# Shaping an antibody against ZapA

The target is the cell division protein ZapA from Thiomicrorhabdus: MLTLTLMDSTFEFDCEDHEREKLIEAATMLEDKLEQLPTMKDKNKVLMTALNICFDYLTLKEDTLAYTERLEGQIQQMMTQVASESEKDSA

The starting binder is an antibody Fv: VH: EVQLVQSGAEVKKPGSSVKVSCKASGGSFKDQRYSWVRQAPGQGLEWMGVIGPVFEYTNYAQKFQGRVTITADESTSTAYMELSSLRSEDTAVYYCARLRSPMLSRLGIEYWGQGTLVTVSS VL: NFMLTQPHSVSESPGKTVTISCTRSSGSIDPRNVQWYQQRPGSAPTTVIYDGDKRPSGVPDRFSGSIDSSSNSASLTISGLKTEDEADYYCQSVDTRLNTLVFGGGTKLTVL

The site on ZapA is mostly helical, with nonpolar Leu47, Met48, Leu51 and Phe55 among polar Gln36, Asn44, Asn52 and Thr59 and acidic Asp56 and Asp63. A loop adds Leu37, Pro38, Met40 and Lys41.

Binder residues carry H: or L: for the heavy or light chain, ZapA residues have no prefix, and numbering is sequential along each chain. All structures and binding outcomes here are computed predictions, not observations. Each variant is made from and compared with the template, the best design so far. The first template is the starting Fv, which has no reliable placement on ZapA.

## 1. H:E56R/H:T58P

What happens if CDR-H2 takes a charge reversal and a proline? The pair is predicted to weaken binding. Neither design can be placed with confidence, so contacts offer no explanation.

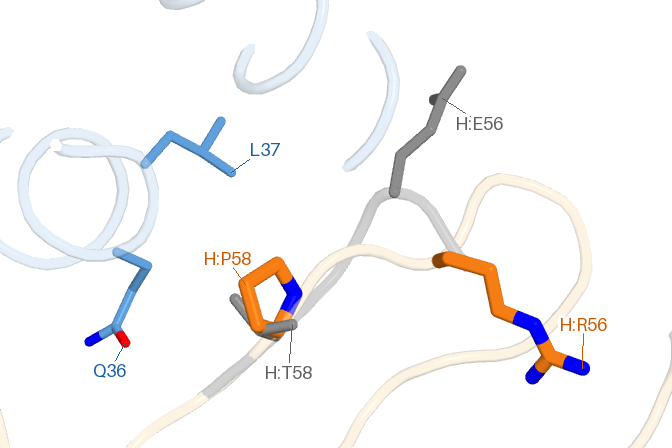
H:E56R/H:T58P near ZapA Gln36 and Leu37, with the old binder overlaid on the new pose, old side chains gray, new ones orange and target residues blue. Each close-up shows one of several predicted models, with close polar atoms joined by dashes; only those that persist from model to model count as bonds in the text.

## 2. H:M103Q/H:L104R

Can CDR-H3 trade two nonpolar side chains for an amide and a positive charge? This is computed to be unfavorable. The loop may need its hydrophobic character, but without a dependable pose that is only a guess.

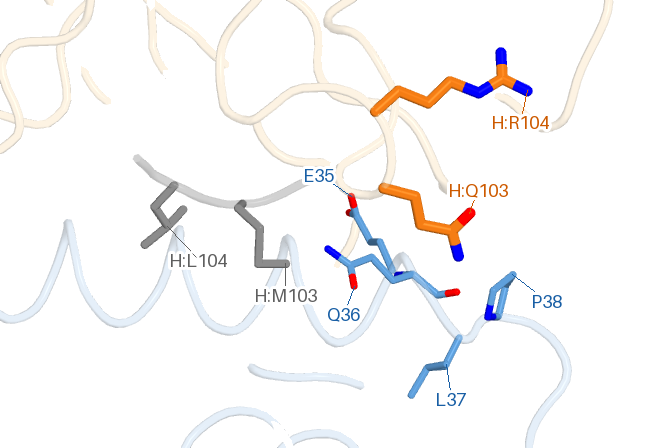
H:M103Q/H:L104R near ZapA Glu35, Gln36, Leu37 and Pro38, with the old binder overlaid on the new pose.

## 3. H:R33M/H:T58I

What about making CDR-H1 and CDR-H2 more hydrophobic? These changes are predicted to strengthen binding greatly, and the variant becomes the template.

A credible pose now emerges, in which H:Met33 grazes Met48 and H:Ile58 brushes Pro38. Such light contacts hardly explain so large a gain. Perhaps shedding a charge and a hydroxyl lets the neighboring residues settle against nonpolar surface, though neither change can be credited alone.

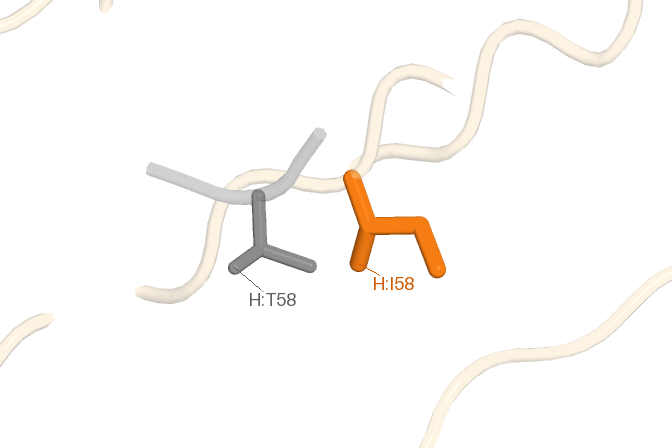
H:T58I, with no ZapA residue close enough to draw.

## 4. H:M103F/L:N99M

Do an aromatic ring in CDR-H3 and a methionine in CDR-L3 suit the site? They are expected to reduce affinity sharply, and the pose becomes uncertain.

In the template, H:Met103 rests against Leu51, Asn52 and Phe55, while L:Asn99 only skims Gln36 and Leu37. A rigid ring may not fit where flexible methionine does, although the light-chain change could also contribute.

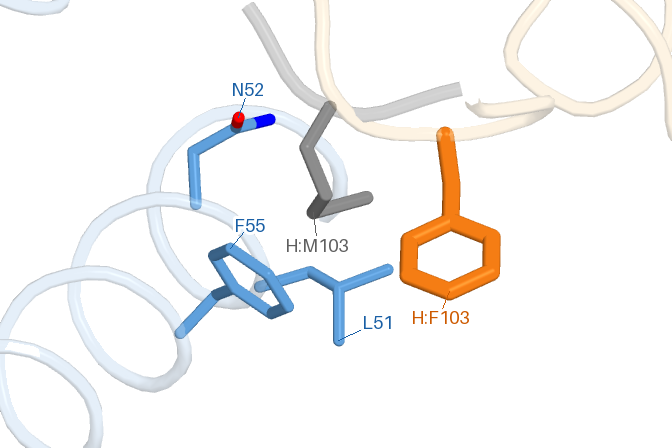
H:M103F overlaid on the template's pose, beside ZapA Leu51, Asn52 and Phe55.

## 5. H:M33L/H:F55N

What if CDR-H1 takes a leucine and CDR-H2 swaps a ring for an amide? The combination is predicted to diminish binding severely, leaving no trustworthy placement.

H:Phe55 normally lies against Asn44, Leu47, Met48 and Leu51, with a backbone hydrogen bond to Asn44. Small, polar asparagine probably cannot cover this greasy patch. H:Met33 has only a glancing contact with Met48, but its replacement may matter too.

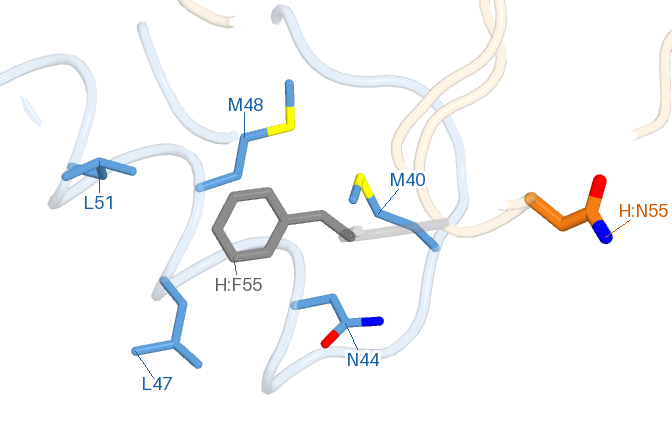
H:F55N overlaid on the template's pose, among ZapA Asn44, Leu47, Met48 and Leu51.

## 6. L:D53N

Does removing a negative charge from CDR-L2 matter? Predicted binding is essentially unchanged, and the template stays. Neither aspartate nor asparagine keeps a contact with ZapA here.

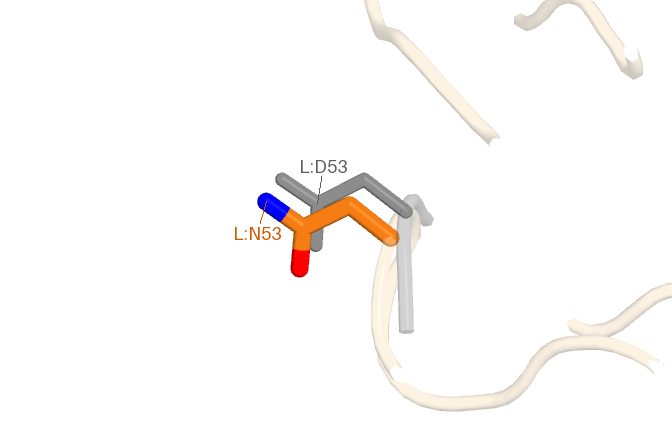
L:D53N, with no ZapA residue near enough to show.

## 7. H:L104I/H:S105Y

How does CDR-H3 respond to a leucine isomer and a bulkier neighbor? The result is computed to be highly unfavorable, with no reliable pose.

H:Leu104 sits against Met48 and Asn52 in the template and makes a backbone hydrogen bond to Asn52, while H:Ser105 hydrogen-bonds to Asp56. Isoleucine branches closer to the backbone and tyrosine is far larger than serine, so either could upset this arrangement.

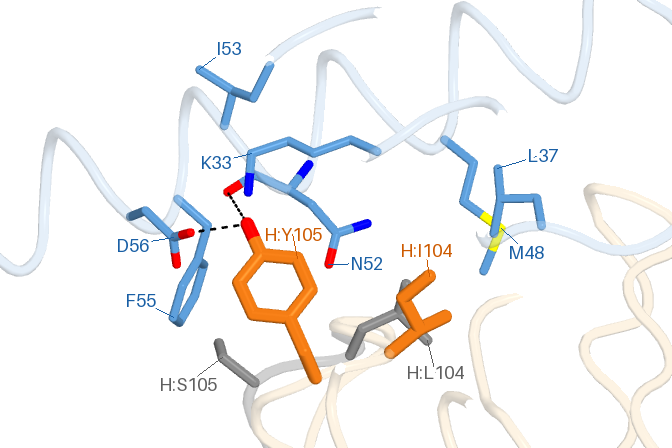
H:L104I/H:S105Y with ZapA residues including Met48, Asn52, Phe55 and Asp56.

## 8. L:N33P

What does a proline do in CDR-L1? It is expected to leave affinity about the same and is not kept. Neither residue steadily touches ZapA, but neighboring L:Arg32 loses its salt bridge to Asp63, which suggests that this bridge contributes little.

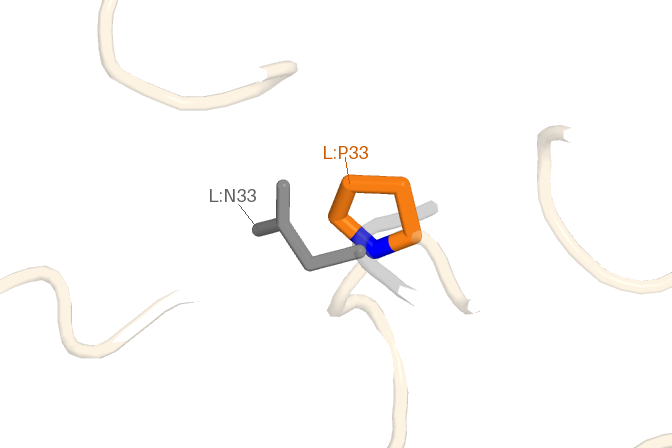
L:N33P, with no ZapA residue within drawing range.

## 9. H:Y57R

Can arginine stand in for tyrosine in CDR-H2? This single change is predicted to weaken binding drastically, and the binder can no longer be placed with confidence.

H:Tyr57 nestles among Leu37, Pro38, Met40 and Met48, spanning loop and helix. These nonpolar partners likely suit a broad aromatic face much better than a charged group that is costly to bury.

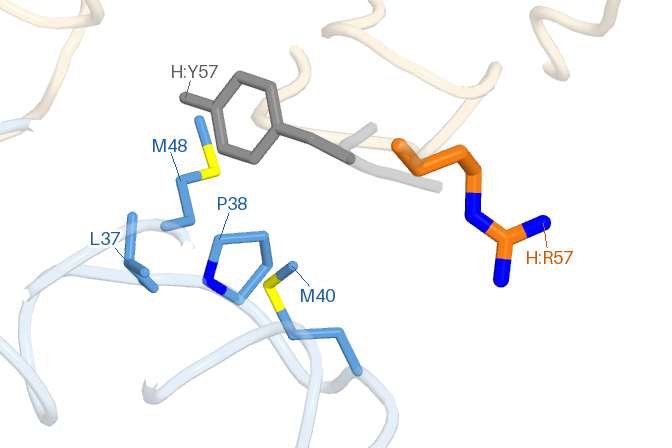
H:Y57R overlaid on the template's pose, among ZapA Leu37, Pro38, Met40 and Met48.

## 10. H:F55L/L:R97K

Suppose changes in CDR-H2 and CDR-L3 preserve hydrophobicity and charge: what then? They are expected to reduce affinity greatly.

H:Leu55 keeps the backbone hydrogen bond to Asn44 and contact with Met48, but gives up the ring's packing against Asn44, Leu47 and Leu51. H:Tyr57 also loses Pro38 and Met48. New hydrogen bonds, a backbone one between H:Ile58 and Thr39 and another between L:Asn99 and Gln36, do not compensate. Since L:Lys97 brushes Gln36 just as arginine does, the missing ring is the likelier cause.

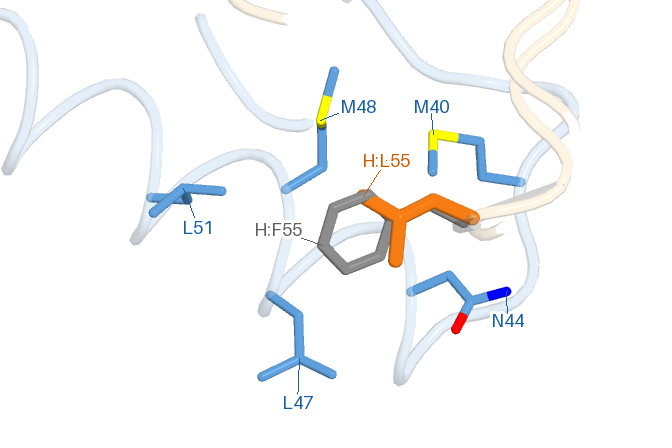
H:F55L with ZapA Met40, Asn44, Leu47, Met48 and Leu51.

## 11. H:G52L

Is there room for a side chain at a CDR-H2 glycine? Leucine is predicted to boost binding, and this variant becomes the template.

Glycine has no lasting contact with ZapA, whereas H:Leu52 just reaches Met48. It may fill spare space beside that nonpolar side chain, or steady the loop that carries H:Phe55 and H:Tyr57.

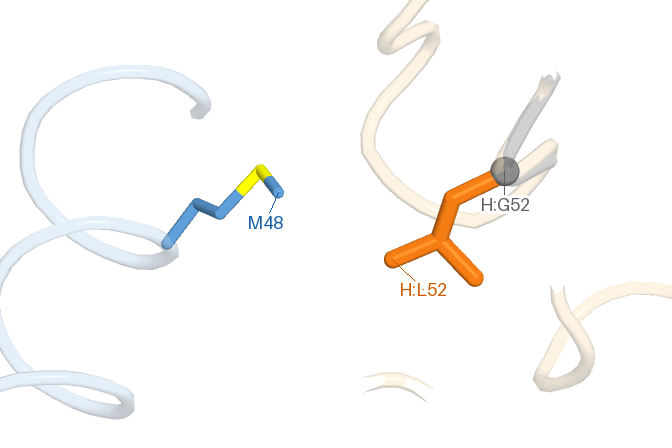
H:G52L beside ZapA Met48.

## 12. H:F55E/H:L104G

What follows from an acid in CDR-H2 and a glycine in CDR-H3? Binding is predicted to diminish steeply, and no convincing pose remains.

Glutamate would bring a charge to where H:Phe55 covers Leu47, Met48 and Leu51, and glycine removes the side chain that H:Leu104 lays on Met48 and Asn52. Both plausibly hurt.

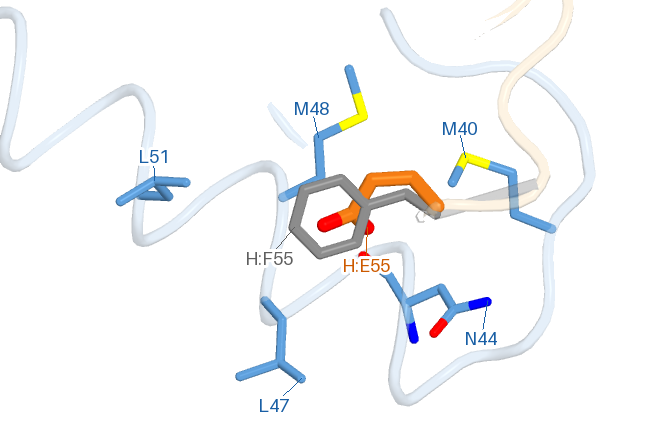
H:F55E overlaid on the template's pose, near ZapA Asn44, Leu47, Met48 and Leu51.

## 13. L:D30G

How much does an aspartate in CDR-L1 contribute? Replacing it with glycine is computed to be roughly neutral, so the template stands. The position makes no consistent contact with ZapA before or after.

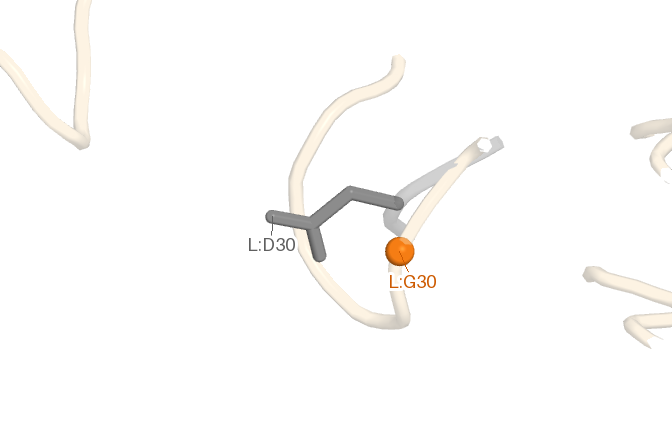
L:D30G, with no ZapA residue close enough to appear.

## 14. H:L52V/L:N99D

What of a shorter side chain in CDR-H2 with a new charge in CDR-L3? Together they are predicted to weaken binding greatly.

H:Val52 loses leucine's light touch on Met48, and H:Phe55 stops packing against Asn44. L:Asp99 grazes Gln36 as asparagine does. Valine may be too short to support the patch, but a penalty from the added charge cannot be excluded.

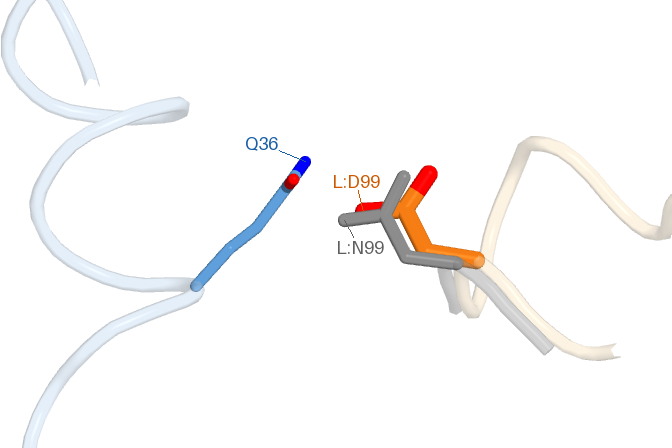
L:N99D beside ZapA Gln36.

## 15. H:M103L/H:S105G

How do leucine and glycine fare in CDR-H3? They are expected to reduce affinity, though the binder keeps a pose.

H:Leu103 retains Leu51 and Phe55 but loses methionine's contact with Asn52. H:Gly105 only brushes Asn52 and lacks serine's hydrogen bond to Asp56. Either loss could account for the decline.

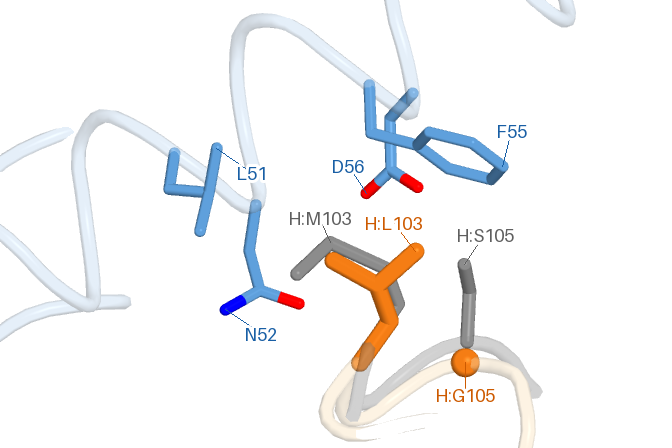
H:M103L/H:S105G with ZapA Leu51, Asn52, Phe55 and Asp56.

## 16. H:F55Y/H:L104E

What if a CDR-H2 ring gains a hydroxyl while CDR-H3 gains an acid? This is computed to be strongly unfavorable, and the placement becomes unreliable.

The hydroxyl may crowd the surface around Leu47 and Leu51, while glutamate is probably a poor substitute for leucine against Met48. The pairing leaves open whether tyrosine alone would be tolerated.

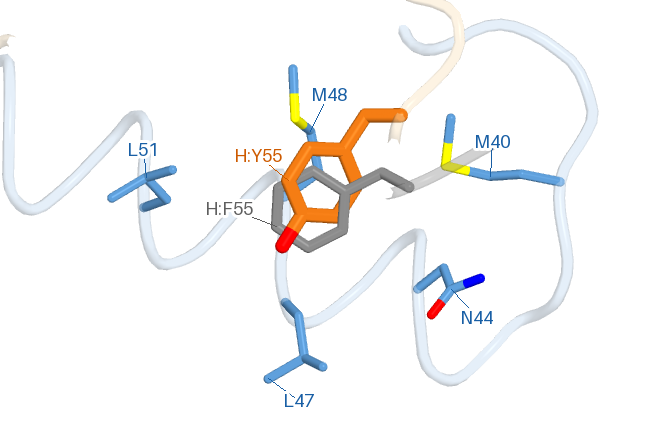
H:F55Y overlaid on the template's pose, beside ZapA Asn44, Leu47, Met48 and Leu51.

## 17. L:P31S

Does loosening CDR-L1 by replacing a proline make a difference? Expected affinity stays about level, and the change is not carried forward. Neither proline nor serine engages ZapA steadily.

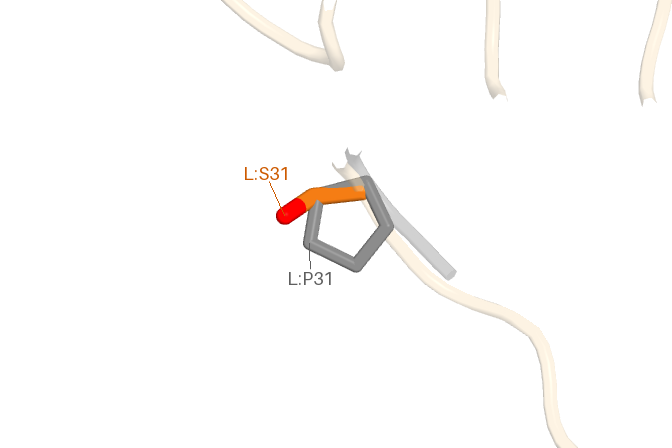
L:P31S, with no ZapA residue near enough to draw.

## 18. H:M33Y/H:F55I

What happens when CDR-H1 gains a ring and CDR-H2 loses one? The exchange is predicted to diminish binding greatly, with no dependable pose.

Tyrosine may be too bulky where H:Met33 skims Met48, and isoleucine probably cannot span the surface from Asn44 to Leu51 as H:Phe55 does.

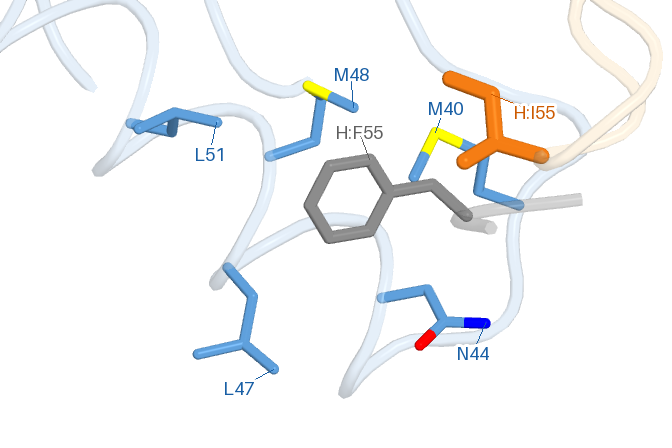
H:F55I overlaid on the template's pose, among ZapA Asn44, Leu47, Met48 and Leu51.

## What does ZapA want from a binder?

The best design overall is variant 11, carrying H:R33M/H:G52L/H:T58I: VH: EVQLVQSGAEVKKPGSSVKVSCKASGGSFKDQMYSWVRQAPGQGLEWMGVILPVFEYINYAQKFQGRVTITADESTSTAYMELSSLRSEDTAVYYCARLRSPMLSRLGIEYWGQGTLVTVSS VL: NFMLTQPHSVSESPGKTVTISCTRSSGSIDPRNVQWYQQRPGSAPTTVIYDGDKRPSGVPDRFSGSIDSSSNSASLTISGLKTEDEADYYCQSVDTRLNTLVFGGGTKLTVL

It is predicted to bind far more strongly than the starting Fv, with moderate confidence in the modelled interface.

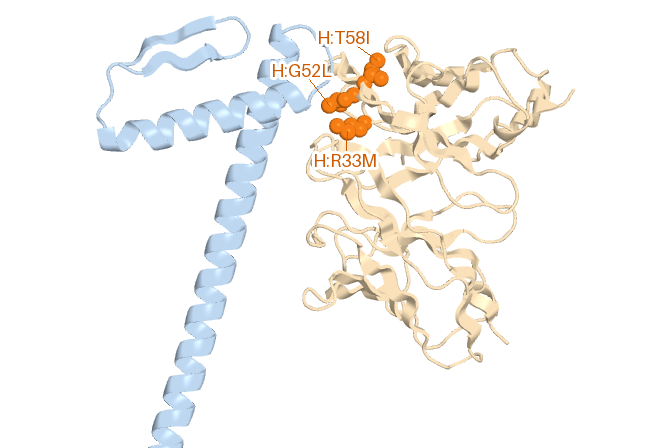
The whole final complex, with ZapA pale blue, the binder pale orange and side chains that differ from the start as orange spheres.

The predictions favor a hydrophobic heavy-chain surface gathered around ZapA Met48. In CDR-H2, that means aromatic rings: H:Phe55 on the helix and H:Tyr57 reaching the adjoining loop. Nonpolar H:Leu52 and the H:Met33 and H:Ile58 pair are favored around them, despite only light contacts.

In CDR-H3, the preferred set is flexible H:Met103 against Leu51, Asn52 and Phe55, aliphatic H:Leu104 against Met48 and Asn52, and small, polar H:Ser105 bonding to Asp56. H:Arg106 also leans on ZapA Phe55. Salt bridges join H:Glu56 to Lys41 and L:Arg32 to Asp63, though the latter appears dispensable.

The predictions argue against charge at H:Tyr57 and, less directly, against replacing H:Phe55, H:Met103, H:Leu104 or H:Ser105, or shortening H:Leu52. Even conservative changes at those positions fare poorly, although each comes paired with another change. The CDR-L1 and CDR-L2 changes away from the contact surface offer no predicted gain.